Designing an antibody against bacterial HPr

How can one binding surface complement both water-avoiding side chains and a patch of mixed charge? This largely helical site on the bacterial phosphocarrier protein HPr places leucines and valines near arginines, lysines and a glutamate. An antibody Fv must cover the former while finding partners for the latter, or leaving them in water.

The target sequence is: MVSRIIEITNKSGLHVRPAARLSKAAEHCSSKVEIVYEGTVINAKSLLNIVSKAIAKGTEVELRCTGTNEEEDLEYMAEAFQNLE

The starting Fv is: VH: DVQLQESGPSLVKPSQTLSLTCSVTGDSITTNSWSWIRKFPGNRLEYMGYVLDDGGSGYNPSLKSRISITRDTSKNQYYLDLNSVTTEDTATYYCANDKLDYWGQGTLVTVSA VL: DIVLTQSPATLSVTPGNSVSLSCRASQSIDELLHWYQQKSHESPRLLIKYADLLASGIPSRFRGRGRGTRFRLSINSVETEDFGMYFCQQILNLIMTFGGGTKLEIK

In silico complex, binder last:
Amino acid sequence: MVSRIIEITNKSGLHVRPAARLSKAAEHCSSKVEIVYEGTVINAKSLLNIVSKAIAKGTEVELRCTGTNEEEDLEYMAEAFQNLE
Amino acid sequence: DVQLQESGPSLVKPSQTLSLTCSVTGDSITTNSWSWIRKFPGNRLEYMGYVLDDGGSGYNPSLKSRISITRDTSKNQYYLDLNSVTTEDTATYYCANDKLDYWGQGTLVTVSA
Amino acid sequence: DIVLTQSPATLSVTPGNSVSLSCRASQSIDELLHWYQQKSHESPRLLIKYADLLASGIPSRFRGRGRGTRFRLSINSVETEDFGMYFCQQILNLIMTFGGGTKLEIK
């Protein structure tokens, strides 16, 4: 398992459209991809679970990737977070 | 692998409450969110609502205050209650995960006097 | 209130030929659209996620594309197992809606 702290910087936070971008990106990963927010572990491949947490701009979350390609998937997902609008 | 199975009555009288159970195996219901969908005669699909990984619920506005979706984590089951049914509620009812890539087999419920 | 209109309602095809199914949204939904197949007496099966992402275990003869209001599902070299109903679904709203479906039948 590898992880990184990510600050949510996009204007709307993790609403449906940004959350869908993250979920779609996570679906490209072979790793298990999780977002940890305030002690809650969120399956990043689930759009509904991401949106339901109402994670706002300025929040720090832990991005976790677990699997054979976990290091590549972590970088891929970290880039997806940075490209949110 | 995750498996879902619907159970409940196949016949319900008008004005009664339709109650269905979805039993989940192969995963804990607390690690995901879960859905109810129905298919009417004539092949129309309707998304009814969901229960979240934290136990919260959301519902299709067309079902308004008639619907309740709840869960029992100790039994690894979640439930559909649909109040005040009419013949228009006759449909095949499916449980599924939130991504809709795992579905139960479906159960036909007929609402008839 | 997002309405999905699928066309044609019925599509007849000889196995081995290719087809394209259409789904139109009443407003832009970006790529937030899924496709499902439902054969007789079976549960729906997820085919395509997010307009163009092939779901797990789905043959590569299925392809999705589109963005905004216009979406297509293509099936190259239709096989006899492909006959049935096809539904699009928008996921922009958390309470999702489905299109009315396209019936794919043998010619």

Every structure and binding outcome here is computed, and none is measured. Residues are numbered sequentially along each chain, not by an antibody convention. Heavy and light denote the antibody's chains, and each trial modifies the incumbent, the best design so far.

Trial 1. What happens when heavy T31K, heavy D53T and light Y50K enter CDRs H1, H2 and L2? Prediction: computed binding goes down sharply. No reliable complex emerges, so the new contacts are unknown. Heavy T31 only grazes target N49, but heavy D53 pairs with target K53, and light Y50 hydrogen-bonds to target S23 and lies against K24. Removing an acid and adding lysines may suit this lysine-bearing surface poorly.

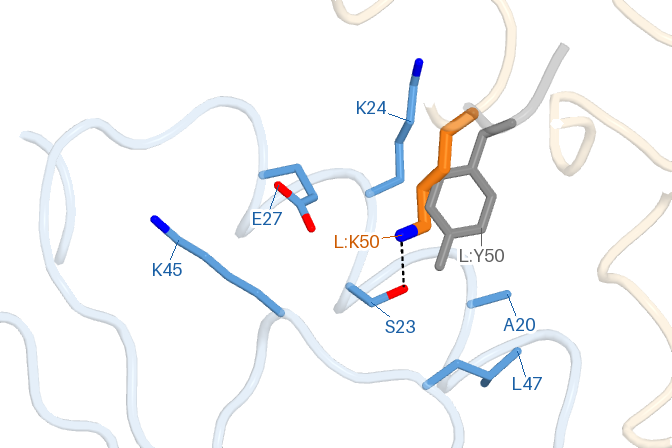
Light Y50K near target S23, K24 and E27, with the old side chain gray, the new one orange and target residues blue. The close-ups each come from a single predicted structure, whose polar contacts are dashed; the text goes by what most predictions agree on, which may be fewer bonds.

Trial 2. What if light Y50K instead accompanies light E31T and L32F in CDR-L1? Prediction: again computed binding goes far down, with no dependable binding arrangement. The substitutions remove light E31's salt bridge to target R21 and put a bulky ring where light L32 meets target A20. The shared Y50K is a suspect, though neither trial isolates it.

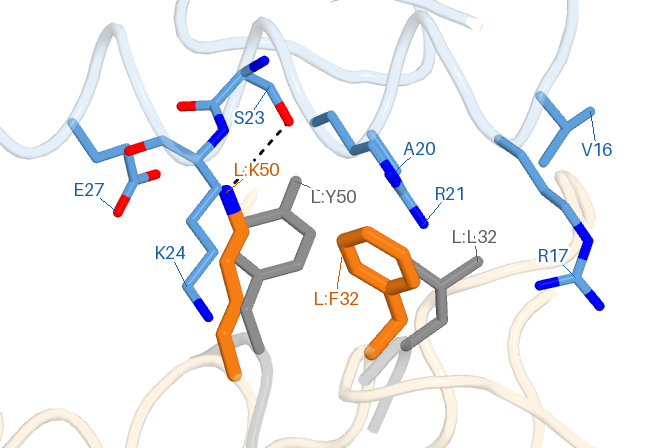
Light Y50K and L32F near target R17, A20, S23 and K24.

Trial 3. How does the framework substitution light K49R fare alone? Prediction: computed binding goes up. Arginine keeps the salt bridge to target E27 and also presses against that residue, perhaps because its broad, flat tip offers more surface. This design becomes the incumbent.

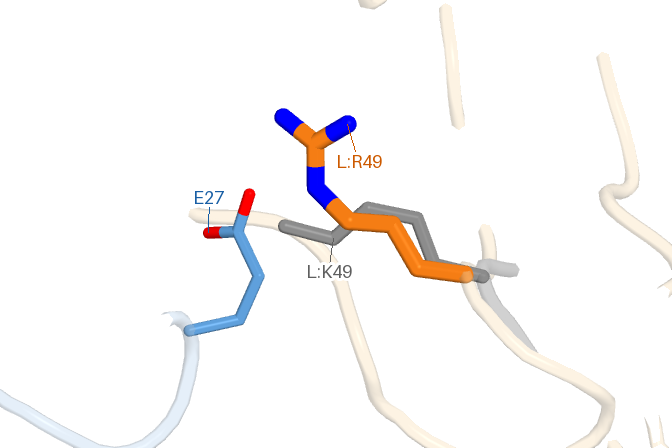
Light K49R beside target E27.

Trial 4. What follows from heavy K99E in CDR-H3, light L32I and the reversion light R49K? Prediction: up goes computed binding, and all three carry forward. Heavy E99 gives up a salt bridge with target E27 and now places a like charge near it, but lies against target K45, whose positive charge may compensate. Light I32 reaches target R17 as well as A20. Light K49 keeps both of arginine's interactions with target E27. The credit cannot be divided.

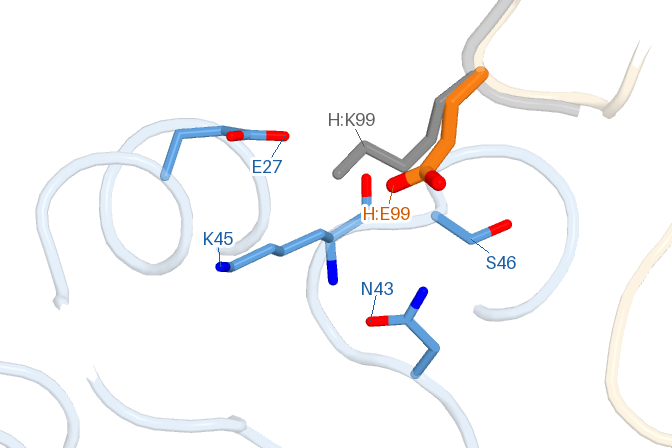
Heavy K99E near target E27, N43, K45 and S46.

Trial 5. What do the polar substitutions heavy S33H, heavy L52Q and light L53N bring? Prediction: computed binding goes down steeply. Heavy H33 trades a hydrogen bond to target N49 for bonds to S52 and the L48 backbone, and light N53 bonds to target H28. However, heavy Q52 loses leucine's hold on target L48 and barely reaches S52, while light Y50 loses a backbone hydrogen bond with target K24. New hydrogen bonds, which must compete with water, apparently cannot repay these losses.

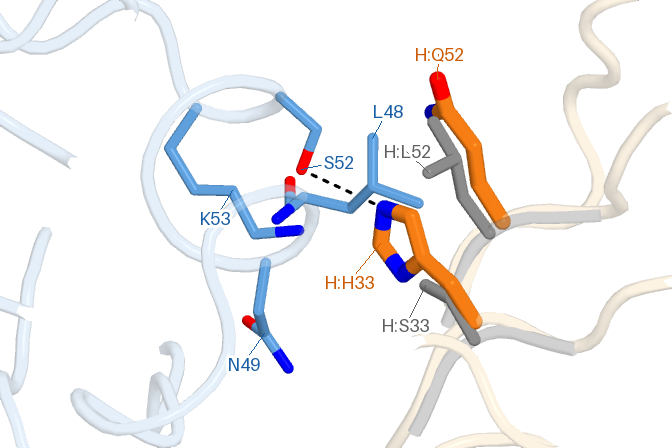
Heavy S33H and L52Q near target L48, N49 and S52.

Trial 6. How does the incumbent respond to heavy S33G with light S28R and D30P? Prediction: its computed binding goes down. Glycine gives up serine's contact with target L48 and hydrogen bond to N49. In CDR-L1, arginine loses a backbone hydrogen bond with target R17, and proline touches R17 without aspartate's salt bridge. Gains elsewhere, including a salt bridge from heavy D54 to target K53, seem insufficient.

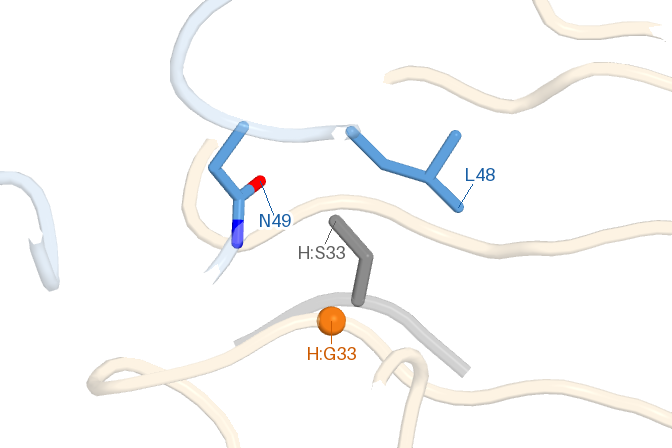
Heavy S33G beside target L48 and N49.

Trial 7. What is the effect of heavy D54N in CDR-H2? Prediction: computed binding holds about level. Neither side chain touches the target consistently, which probably explains why the charge matters little. The incumbent stays.

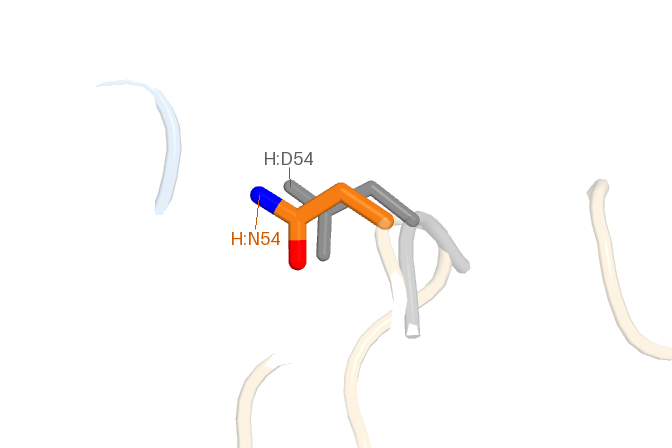
Heavy D54N, with no target residue close enough to be drawn.

Trial 8. What comes of heavy D53L together with light L53V and I91S? Prediction: computed binding goes up, and all three join the incumbent. Heavy L53 abandons the salt bridge to target K53 and rests on N49; exposed salt bridges are often worth little. Light V53 preserves contact with target K24 and H28, while light S91 in CDR-L3 largely releases target L47. Heavy D98 gains a hydrogen bond to target N49, and light Y50 reaches target E27. The interface may settle better overall, but no single cause is isolated.

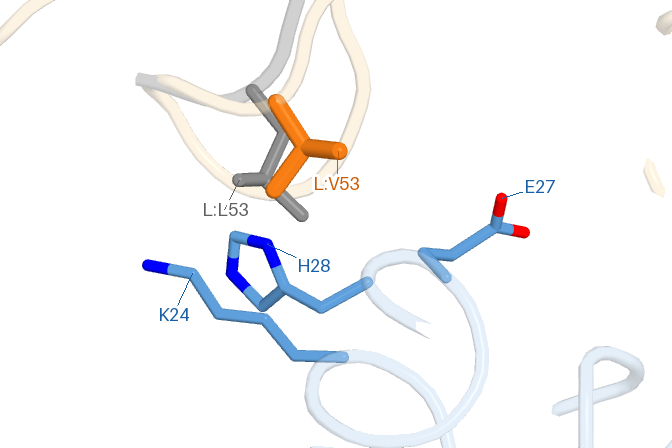
Light L53V near target K24, E27 and H28.

Trial 9. Where do the aromatic substitutions light E31W, K49H and L92F lead? Prediction: computed binding goes down. Light W31 extends its contact from target K24 to A20 and R21, but removes an acid from a basic neighborhood. Light H49, probably uncharged, makes a hydrogen bond to target E27 in place of a salt bridge. Light F92 keeps target R17 but loses V16. The added surface seems not to offset poorer matching of charge and shape.

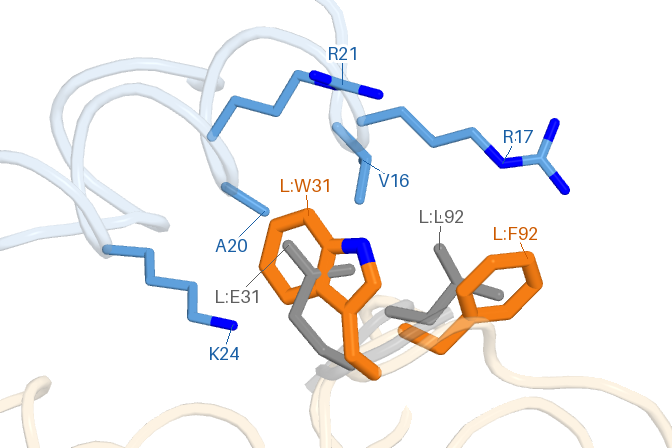
Light E31W and L92F near target V16, R17, A20, R21 and K24.

Trial 10. What does heavy Y50S in CDR-H2 do by itself? Prediction: down goes computed binding. Tyrosine covers target L48, which serine scarcely reaches. Heavy L52 also loses target S52, and heavy D98 its hydrogen bond to target N49. The ring probably both shields the leucine and steadies neighboring contacts.

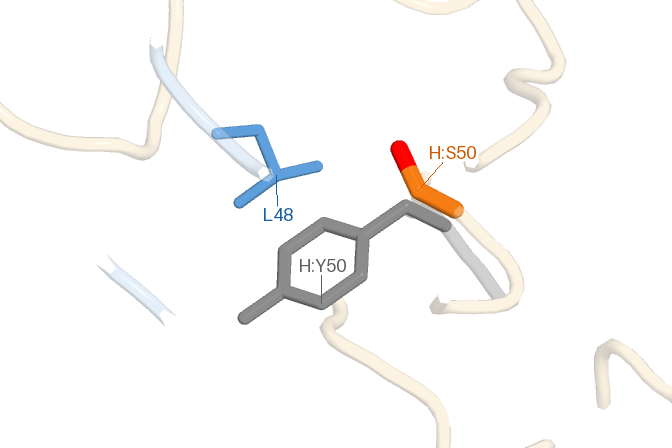
Heavy Y50S beside target L48.

Trial 11. What about light S28L, Y50S and L92E, one in each light-chain CDR? Prediction: computed binding goes down by a wide margin. Serine cannot reproduce light Y50's spread over target A20, S23, K24 and E27, or its hydrogen bonds. Light E92 leaves target V16 and R17, and light L28 finds no lasting partner. The antibody shifts, gaining some heavy-chain contacts but breaking the salt bridges from light D30 to target R17 and light D52 to target K24. Two anchors may have gone at once.

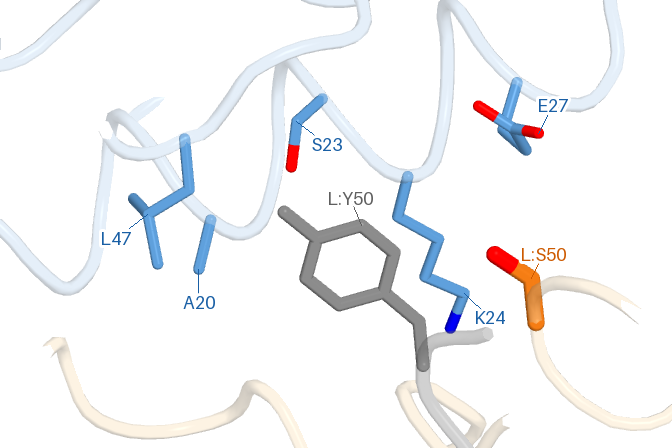
Light Y50S near target A20, S23, K24 and E27.

Trial 12. How do heavy S57T, D98S and E99Q fare together? Prediction: computed binding is essentially unchanged, so the incumbent remains. Heavy position 57, in CDR-H2, stays clear of the target. Heavy S98 retains the hydrogen bond to target S46 and contact with L48, but loses N49. Heavy Q99 keeps target S46, drops N43 and K45, and removes the like charge near E27. Losses and relief may cancel.

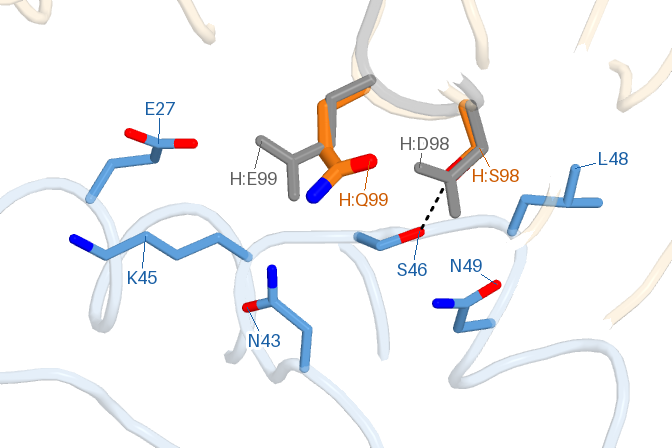
Heavy E99Q and D98S near target E27, K45, S46, L48 and N49.

Trial 13. And heavy D98S alone? Prediction: computed binding barely moves, and the substitution is set aside. Serine again keeps target S46 and L48 while losing N49, and heavy E99 turns from target N43 and K45 to hydrogen-bond with S46. A small polar side chain seems sufficient at heavy 98.

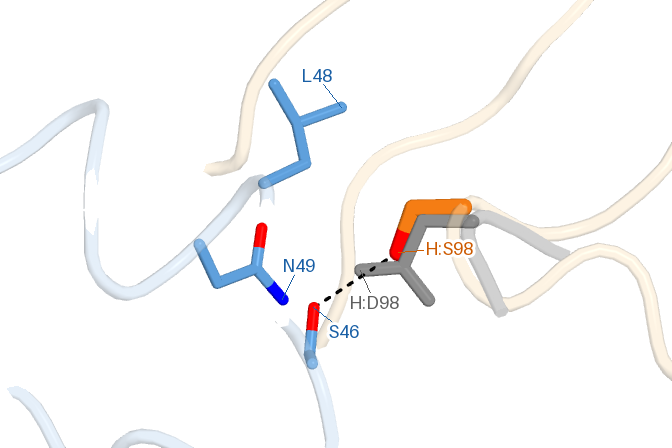
Heavy D98S near target S46, L48 and N49.

Trial 14. What does light L94V in CDR-L3 change? Prediction: computed binding stays about the same, as does the incumbent. The shorter valine loses target V51 and only brushes L48. The contacts do not explain why this costs so little.

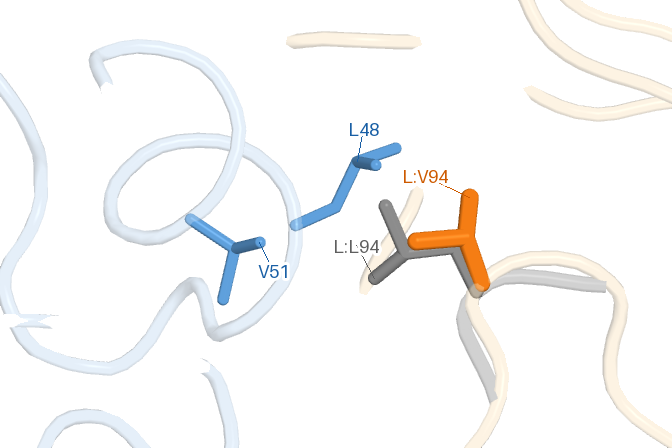
Light L94V near target L48 and V51.

Trial 15. What results from light V53I in CDR-L2? Prediction: no clear change in computed binding, so valine stays. Isoleucine adds target E27 to the contacts with K24 and H28, but an extra methyl group probably gains little against such polar residues.

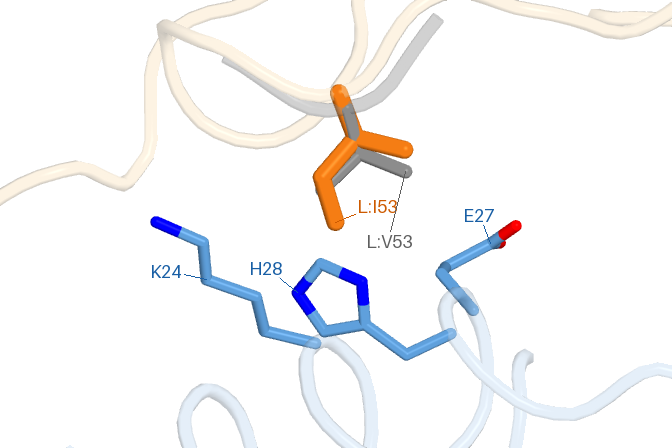
Light V53I near target K24, E27 and H28.

Trial 16. How are the larger side chains of heavy E99W, light S28W and light S91M received? Prediction: computed binding goes down. Heavy W99 hydrogen-bonds to target E27 and touches K45, but loses N43 and S46. Light W28 only skims target R17, and light M91 restores contact with target L47. Crowding or exposed aromatic surface could be responsible; the contacts leave this unresolved.

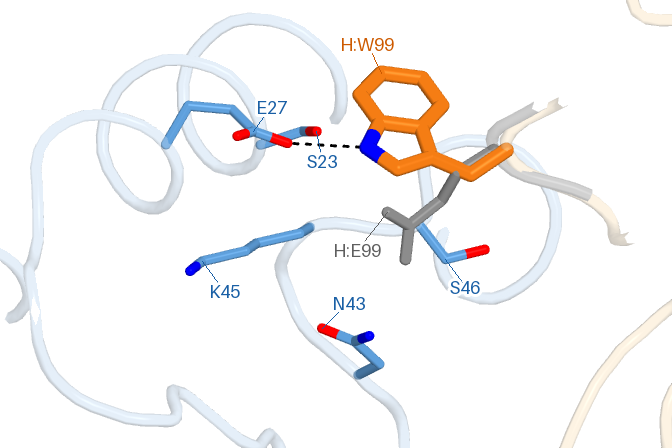
Heavy E99W near target E27, N43, K45 and S46.

The best design overall is the incumbent from trial 8, with computed binding far above the start and a confidently modelled interface. It carries heavy D53L and K99E with light L32I, L53V and I91S.

Its sequence is: VH: DVQLQESGPSLVKPSQTLSLTCSVTGDSITTNSWSWIRKFPGNRLEYMGYVLLDGGSGYNPSLKSRISITRDTSKNQYYLDLNSVTTEDTATYYCANDELDYWGQGTLVTVSA VL: DIVLTQSPATLSVTPGNSVSLSCRASQSIDEILHWYQQKSHESPRLLIKYADVLASGIPSRFRGRGRGTRFRLSINSVETEDFGMYFCQQSLNLIMTFGGGTKLEIK

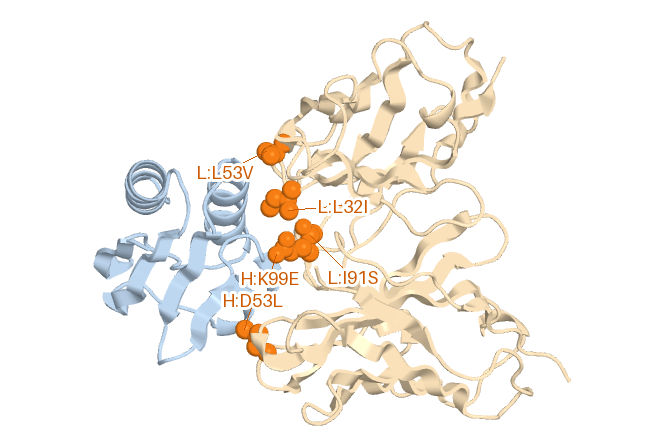
The final complex, with the target pale blue, the antibody pale orange and side chains that differ from the start as orange spheres.

What does this target want? The predictions favor nonpolar cover for target L48, most clearly from the ring of heavy Y50, supported by heavy L52. They also favor tyrosine at light 50, spanning target A20 to E27, although it is only ever replaced alongside other residues. Aliphatic side chains suit light 32 at target A20, light 92 at V16 and R17, light 53 at K24 and H28, and heavy 53 at N49.

Around these contacts, the favored designs keep acids at light 30 and 52 for target R17 and K24, and lysine or arginine at light 49 for target E27. Small polar residues at heavy 33 and 98 meet target N49 and S46. Heavy 99 accepts glutamate or glutamine, and heavy 54 and light 94 tolerate conservative changes.

The predictions argue against shrinking either Y50, exchanging nonpolar cover for hydrogen bonds, stripping acids from beside target R17, and adding bulky aromatics merely to touch more surface.